The target is a AAA+ ATPase domain-containing protein from Chromobacterium haemolyticum, and the sequence shown may be only one domain of it. AAA+ proteins typically use ATP to drive mechanical work on other molecules. The binder is a nanobody, a single antibody domain that usually recognises its target through three loops: CDR1, CDR2 and CDR3.

Target sequence: MAKRELWPAAMQVWQVTGEKGAGKTRLASALGEVARQHGLAVEMADDVTAAGQLHGLLKMRTTAPDLLIVVSEHPLDFPRPADMVLHLNRGDAGKVEQLAAQVWARESRKEQTS
Starting nanobody sequence: DVQLVESGGGLVNPGGSLRLSCAASGRTFSISTMGWFRQAPGKEREFVVAINWRGRTYDAVSLEGRFTISRDNAKNTVYLQINSLRPEDTAVYYCASGRRPKSGSGLYAEEQDYWGQGTLVTVSS

Residues are numbered sequentially along each chain, not by an antibody scheme. The structures and the binding outcomes below all come from a structure prediction model; nothing here is measured, and whether any of these designs really binds is unknown.

The site on the target combines a strand, Val85 to Leu88, with a proline-rich loop that includes Pro75, Asp77, Pro79 and Pro81. Around them lie Gly18 and Glu19, the loop residues Glu73 and His74, Arg90, and a helix carrying Gln102 and Arg106. It therefore offers greasy patches, an imidazole or two, exposed backbone and charges of both signs. In the starting model the nanobody's framework already grips part of this surface: binder Glu44 forms a salt bridge with target Arg90, binder Phe47 packs against target His87, and binder Val61 lies along Leu86, His87 and Leu88. The rounds below change the loops. Each variant is compared with the baseline, meaning the best design so far.

Q: Two mutations are made together, p.Tyr58Lys in CDR2 and p.Gly104Asn in CDR3. Say whether the pair raises predicted binding.
A: It doesn't; the model lowers it, and the baseline stays. In the baseline, Tyr58 packs against target Pro75 and Val85, while Gly104 has no steady contact. In the variant neither new residue is placed reliably. Perhaps a charged lysine suits the greasy Pro75 and Val85 poorly, but the pair doesn't show which mutation does the harm.

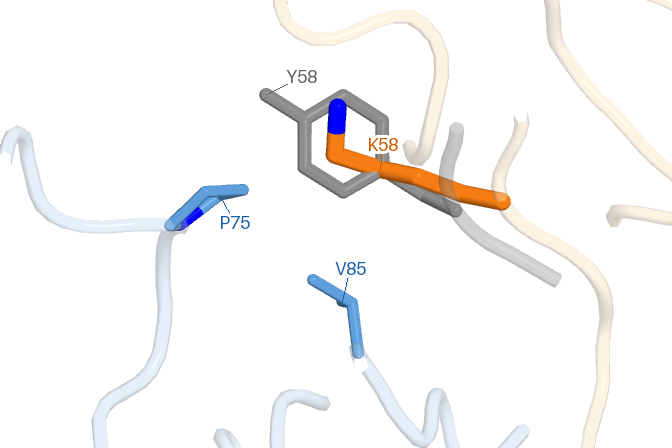
Close-up of p.Tyr58Lys near target Pro75 and Val85, with the old side chain gray, the new one orange and the target's residues blue. Only one of the repeated predictions is pictured each time, with dashes for its possible hydrogen bonds; the text goes by what most predictions agree on, which may be fewer bonds.

Q: How does p.Arg56Thr, in CDR2, alter the way the binder is predicted to recognise the target?
A: Predicted recognition is essentially unchanged, so the baseline stays. Arg56 packs against target Ala82; the shorter Thr56 only grazes Pro81. Elsewhere, binder Leu107 picks up packing on target Thr17. The arginine's contact is probably worth little here, since losing it costs nothing visible.

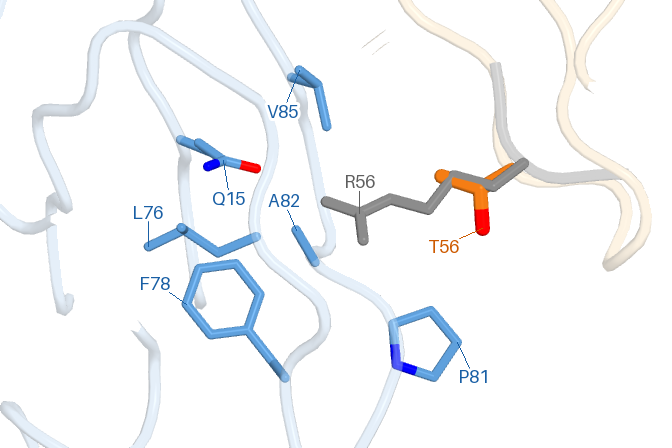
Close-up of p.Arg56Thr, with target residues including Pro81, Ala82 and Val85.

Q: Rank p.Arg56His against the baseline: which is predicted to bind the target more strongly?
A: Neither; they look about equivalent, and the baseline stays. His56 swaps the arginine's packing on target Ala82 for packing on neighbouring Pro81. Binder Ser105 also gains contact with His74 and Pro75, and Leu107 with Thr17, yet the prediction doesn't move. Contacts gained in a model don't always bring a better ranking.

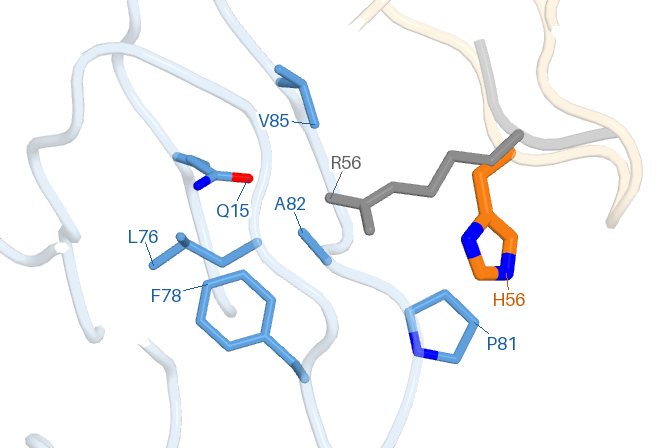
Close-up of p.Arg56His, with target residues including Pro81, Ala82 and Val85.

Q: Where does the p.Tyr58Ile variant land relative to the baseline in predicted binding?
A: About on par, so the baseline stays. Ile58 keeps the tyrosine's packing on target Pro75 and Val85, although binder Arg56 loses its contact with Ala82. The likely reading is that this greasy spot needs a hydrophobic surface more than it needs an aromatic ring.

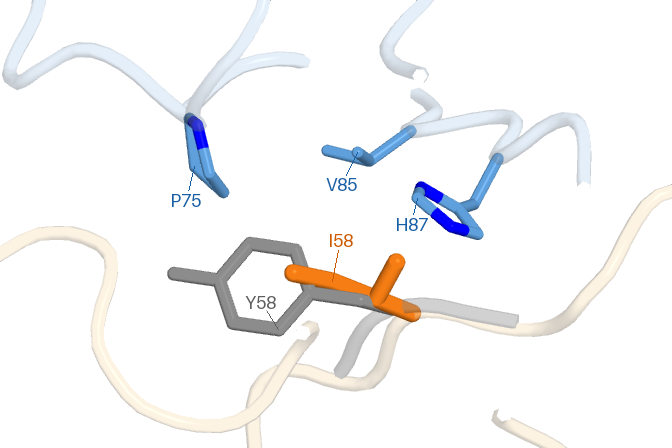
Close-up of p.Tyr58Ile, with target Pro75, Val85 and His87.

Q: I need a binder predicted to be at least as good as the baseline. Does the p.Tyr108Gln variant, changed in CDR3, clear that bar?
A: No, it falls far short in the prediction, and the baseline stays. Tyr108 is a busy residue: its side chain hydrogen-bonds to the backbone of target Gly18, Glu19 and Glu73, and it packs on Gly18, Glu19, His74 and His87. The model finds no dependable position for Gln108. Glutamine can hydrogen-bond but has no aromatic ring, which may be what the site misses.

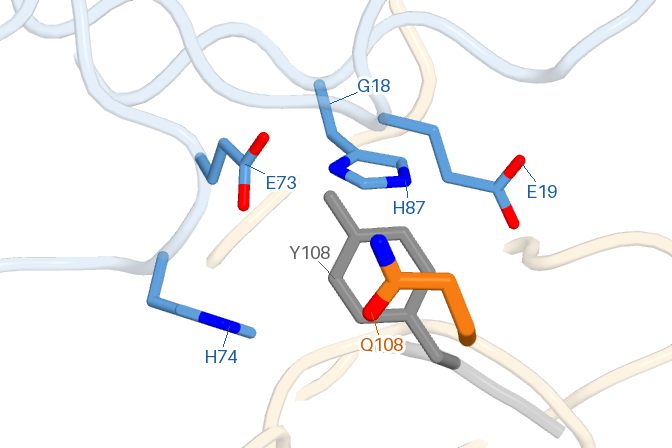
Close-up of p.Tyr108Gln, with target Gly18, Glu19, Glu73, His74 and His87.

Q: Say whether p.Tyr58Leu and p.Tyr108Asp, made together, raise predicted binding.
A: They don't; predicted binding drops sharply, and the baseline stays. Neither Leu58 nor Asp108 settles into a trustworthy position, so the contacts of both tyrosines can no longer be counted on. Aspartate brings a negative charge towards target Glu19 and Glu73, a plausible source of repulsion. Still, the two mutations arrive together, and this round can't divide the blame.

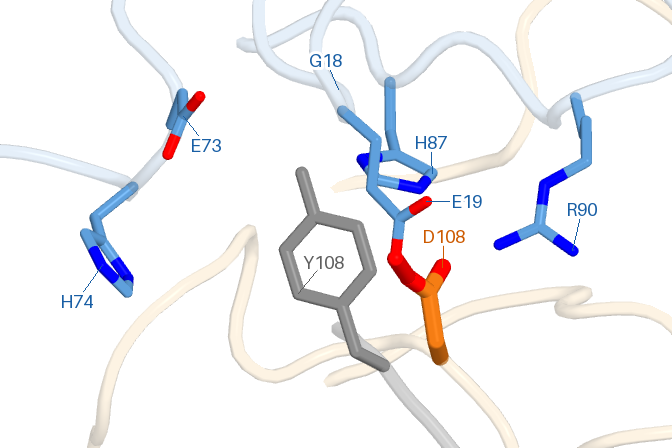
Close-up of p.Tyr108Asp, with target residues including Gly18, Glu19, Glu73 and Arg90.

Q: How does p.Leu107Val, in CDR3, alter the predicted recognition of the target?
A: Predicted recognition improves, and this variant becomes the new baseline. Val107 still packs on target Pro75 and His87, as Leu107 does. Around it, binder Asp59 gains a backbone-to-backbone hydrogen bond with Val85, Val61 reaches Leu27, and Ser103 hydrogen-bonds to Asp77. The smaller side chain may let the neighbouring parts sit closer while keeping its own greasy contact.

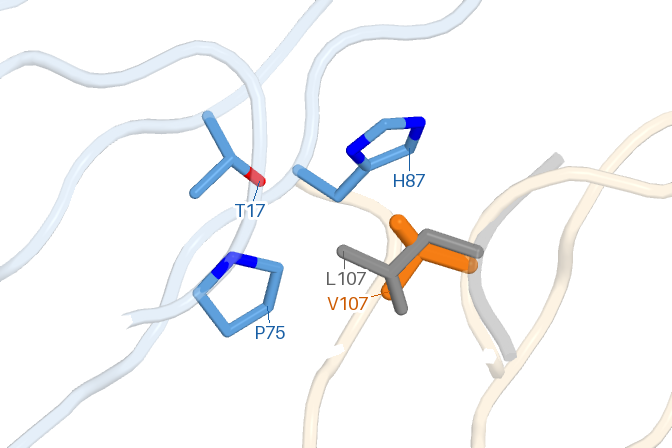
Close-up of p.Leu107Val, with target Thr17, Pro75 and His87.

Q: The baseline now carries Val107. Rank the double mutant p.Gly104Leu with p.Val107Leu against it: which is predicted to bind more strongly?
A: The baseline, by a wide margin, and it stays. Gly104 touches target His74 and Pro75 only lightly, while Val107 packs on Pro75 and His87. Neither leucine is placed with any certainty. Two larger side chains may crowd this stretch of CDR3, though their separate shares are unknown.

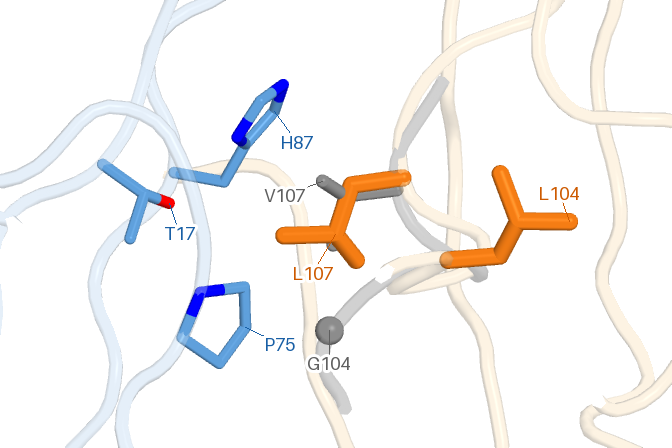
Close-up of p.Val107Leu and p.Gly104Leu, with target Thr17, Pro75 and His87.

Q: Where does the p.Val107Asn variant land relative to the baseline in predicted binding?
A: Far below it, so the baseline stays. The valine's packing on target Pro75 and His87 has no reliable replacement, because the model can't place Asn107 convincingly. Asparagine is close to leucine in size but polar, so the loss probably reflects a polar group where a greasy one is wanted.

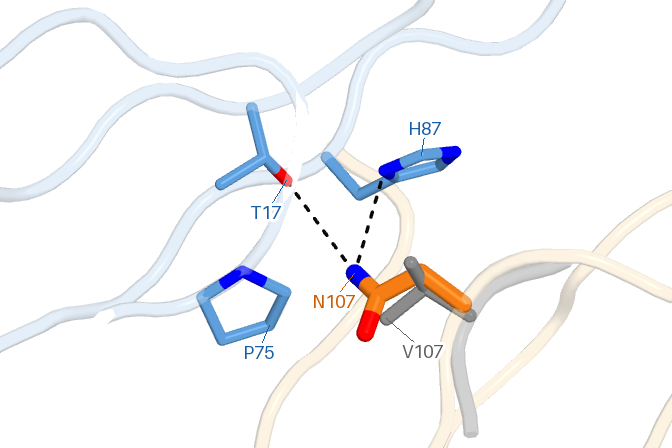
Close-up of p.Val107Asn, with target Thr17, Pro75 and His87.

Q: I need a binder predicted to match the baseline or beat it. Does the p.Glu111Thr variant, changed in CDR3, clear that bar?
A: No, it is predicted to fall short, and the baseline stays. Glu111 both hydrogen-bonds to and packs on target His74; Thr111 makes no lasting contact. Threonine is polar too, but it is shorter and uncharged, which may leave it unable to replace the glutamate.

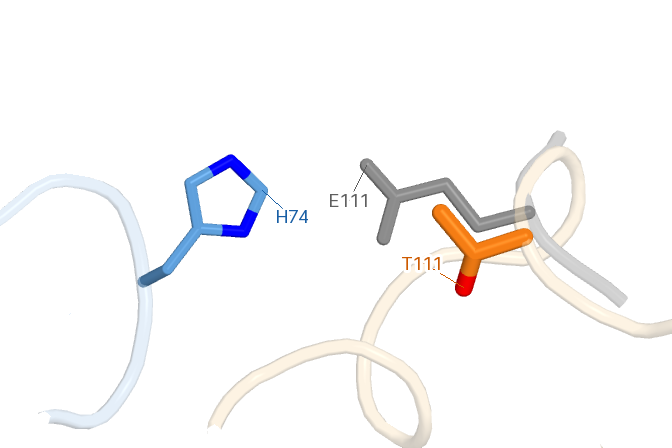
Close-up of p.Glu111Thr, with target His74.

Q: Say whether p.Thr57Met, in CDR2, raises predicted binding.
A: It doesn't; predicted binding is about flat, and the baseline stays. Both Thr57 and Met57 make only slight contact with target Val85. Elsewhere, binder Asp59 gains a salt bridge with Arg106 while Ser103 loses its hydrogen bond to Asp77, two changes that may roughly cancel.

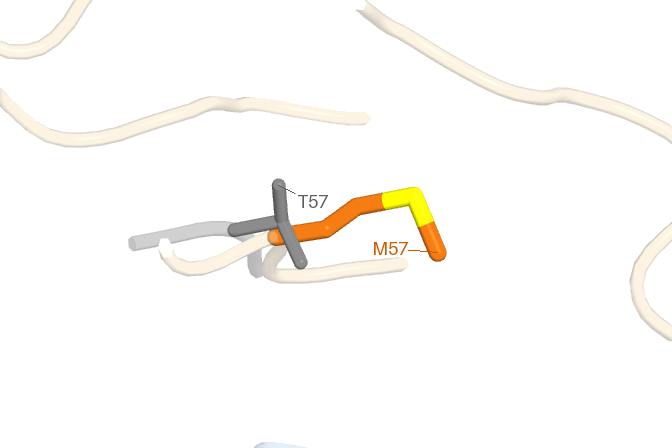
Close-up of p.Thr57Met, where no target residue is close enough to be drawn.

Q: How does p.Tyr108Arg alter the predicted recognition of the target?
A: Predicted recognition worsens greatly, and the baseline stays. The tyrosine's hydrogen bonds to the backbone of target Gly18, Glu19 and Glu73, and its packing around them, give way to an arginine whose position is unclear. A positive charge might seem welcome beside Glu19 and Glu73, but it evidently doesn't make up for the lost tyrosine in this model.

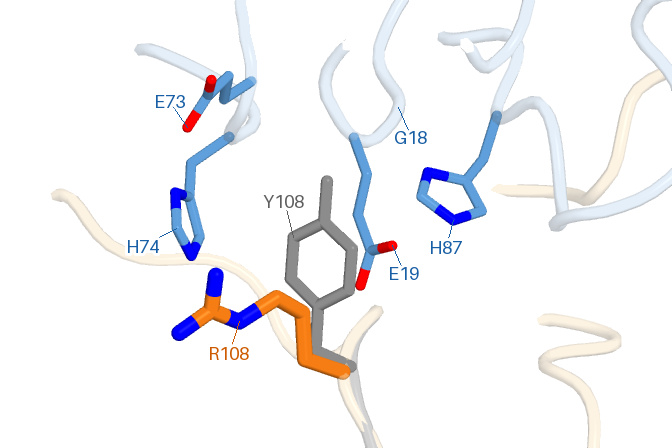
Close-up of p.Tyr108Arg laid onto the earlier design's pose, with target Gly18, Glu19, Glu73, His74 and His87.

Q: Rank p.Tyr108Ser against the baseline: which is predicted to bind the target more strongly?
A: The baseline, again by a large margin, and it stays. Serine keeps a hydroxyl group, as tyrosine has, but loses the ring and most of the size. Ser108 has no dependable placement against Gly18, Glu19, Glu73, His74 or His87. This suggests that a hydroxyl without the aromatic ring isn't enough.

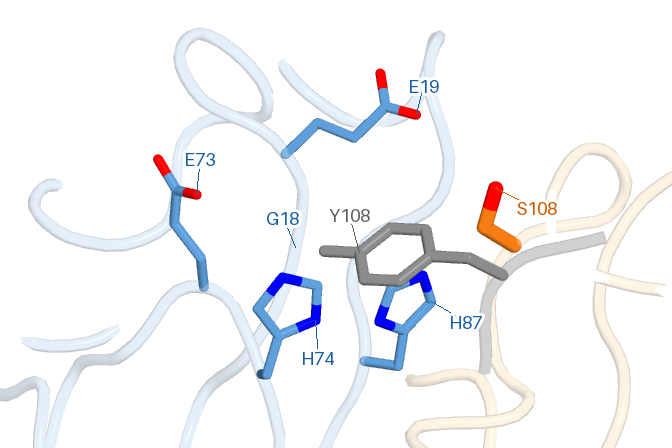
Close-up of p.Tyr108Ser, with target Gly18, Glu19, Glu73, His74 and His87.

Q: Where does the p.Pro101Gly variant, changed in CDR3, land relative to the baseline in predicted binding?
A: Above it, so Gly101 joins Val107 in the new baseline. Neither Pro101 nor Gly101 holds a steady contact with the target, and no other contact is seen to change. The contacts leave this gain unexplained.

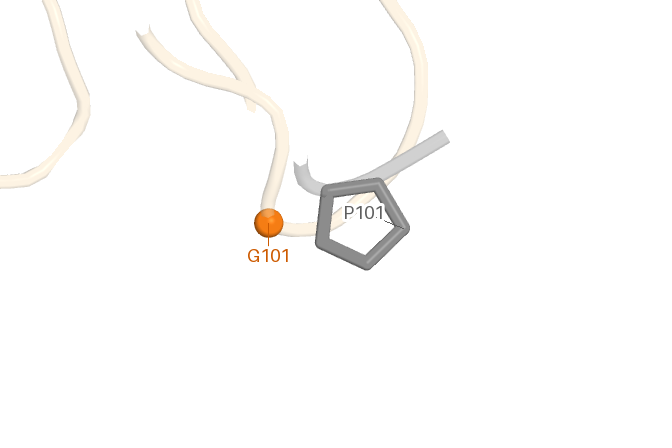
Close-up of p.Pro101Gly, where no target residue is close enough to be drawn.

Q: I need a binder predicted to be no worse than the baseline. Does the p.Thr57Asp variant clear that bar?
A: No, it is predicted to fall short, and the baseline stays. Asp57 brushes target Val85 just as lightly as Thr57 does, so the contact itself hardly changes. The new negative charge beside a greasy residue is a possible cause; uncharged methionine at this position leaves the prediction about level.

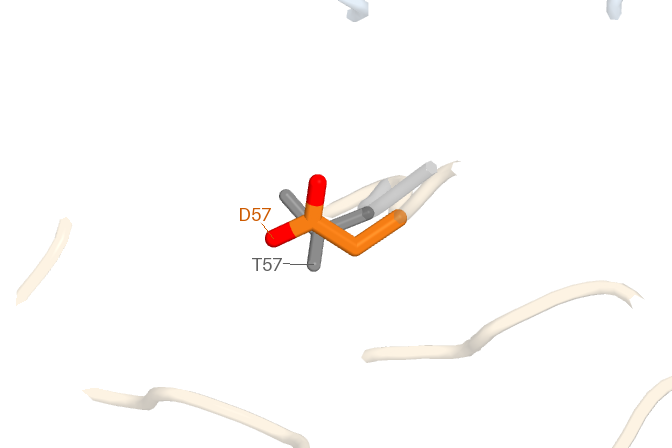
Close-up of p.Thr57Asp, where no target residue is close enough to be drawn.

Q: Say whether p.Thr33Trp, in CDR1, and p.Glu111Gly, in CDR3, together raise predicted binding.
A: They don't; they lower it sharply, and the baseline stays. Thr33 has no steady contact to lose, whereas Glu111 hydrogen-bonds to and packs on target His74. Glycine has no side chain to do either, which may account for part of the drop. The bulky Trp33 may contribute as well, and neither new residue is modelled with certainty.

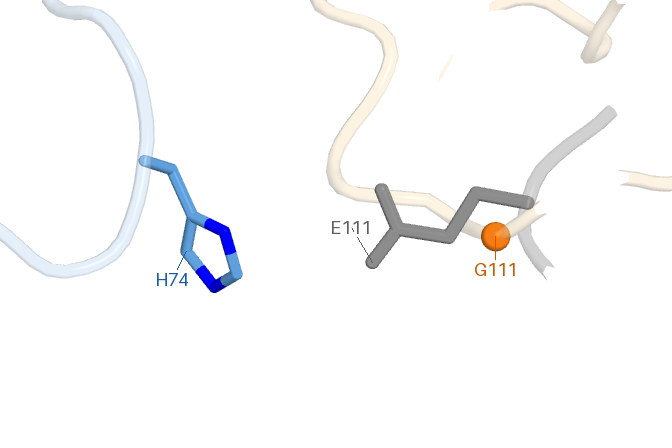
Close-up of p.Glu111Gly, with target His74.

Q: How do p.Trp53Ser and p.Arg56Thr, both in CDR2 and made together, alter the predicted recognition of the target?
A: Predicted recognition improves greatly, and both mutations enter the new baseline. The contacts don't explain why. Neither Trp53 nor Ser53 touches the target steadily. Arg56 gives up packing on Pro81 and Ala82 and a hydrogen bond to the backbone of Ala82, leaving Thr56 with faint contacts to Pro81, Ala82 and Val85. Binder Val61 also stops packing on His87. Since p.Arg56Thr alone is about neutral in the starting design, the serine may matter more, but it is never tested by itself.

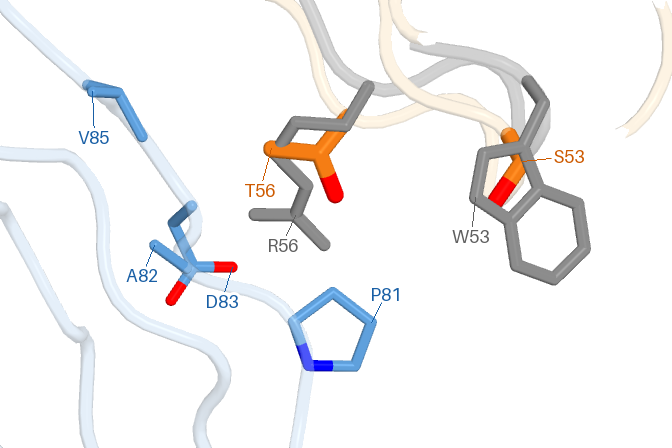
Close-up of p.Arg56Thr and p.Trp53Ser, with target Pro81, Ala82, Asp83 and Val85.

Q: Rank p.Gly104Leu against the baseline: which is predicted to bind the target more strongly?
A: The baseline does, and it stays. Gly104 lies lightly against target His74 and Pro75, while Leu104 finds no steady contact at all. The extra bulk probably doesn't fit well here. With Val107 left in place, this round shows that Leu104 is unfavorable on its own.

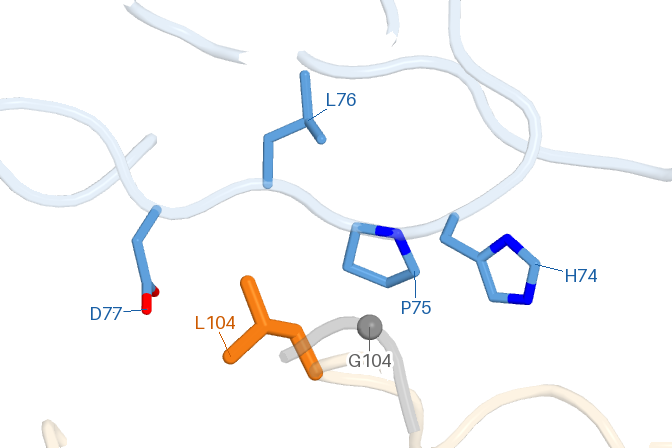
Close-up of p.Gly104Leu, with target His74, Pro75, Leu76 and Asp77.

The best design overall is therefore the baseline carrying p.Leu107Val, p.Pro101Gly, p.Trp53Ser and p.Arg56Thr, and it is predicted to bind far better than the starting nanobody.

Best nanobody sequence: DVQLVESGGGLVNPGGSLRLSCAASGRTFSISTMGWFRQAPGKEREFVVAINSRGTTYDAVSLEGRFTISRDNAKNTVYLQINSLRPEDTAVYYCASGRRGKSGSGVYAEEQDYWGQGTLVTVSS

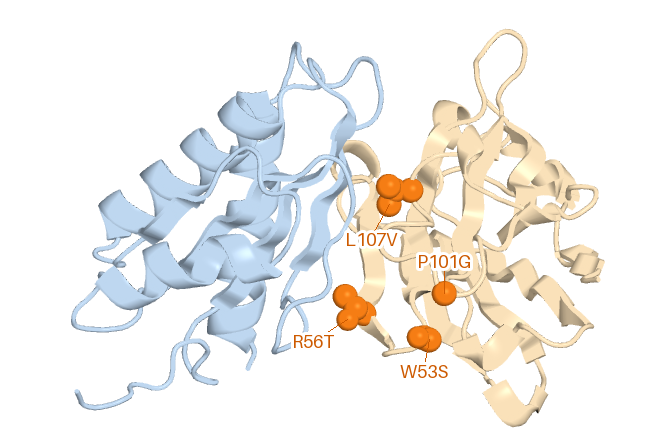
The whole final complex, with the target pale blue, the binder pale orange and the side chains that differ from the start shown as orange spheres.

What does this target want from a binder? The predictions favor an aromatic tyrosine at binder position 108, reaching the backbone of target Gly18, Glu19 and Glu73; Gln, Arg and Ser each fail badly there, as does Asp alongside a second mutation. Position 107 wants a compact hydrophobic side chain against Pro75 and His87: Val is preferred to Leu, and polar Asn is to be avoided. Position 58 also faces a greasy patch, Pro75 and Val85, where Tyr and Ile serve about equally; Lys is doubtful, having been tried only in a pair.

Glu at 111 is worth keeping for His74. Gly at 104 is favored over Leu, and Gly at 101 over Pro, the latter without a visible reason. At 57, avoid a negative charge. Position 56 tolerates Arg, His or Thr in the starting design, and Ser53 with Thr56 is favored as a pair. Around these loops, the final model keeps Glu44 on Arg90, Phe47 on His87 and Arg54 on Asp77. Those three were never varied, so their importance is suggested by their contacts rather than tested.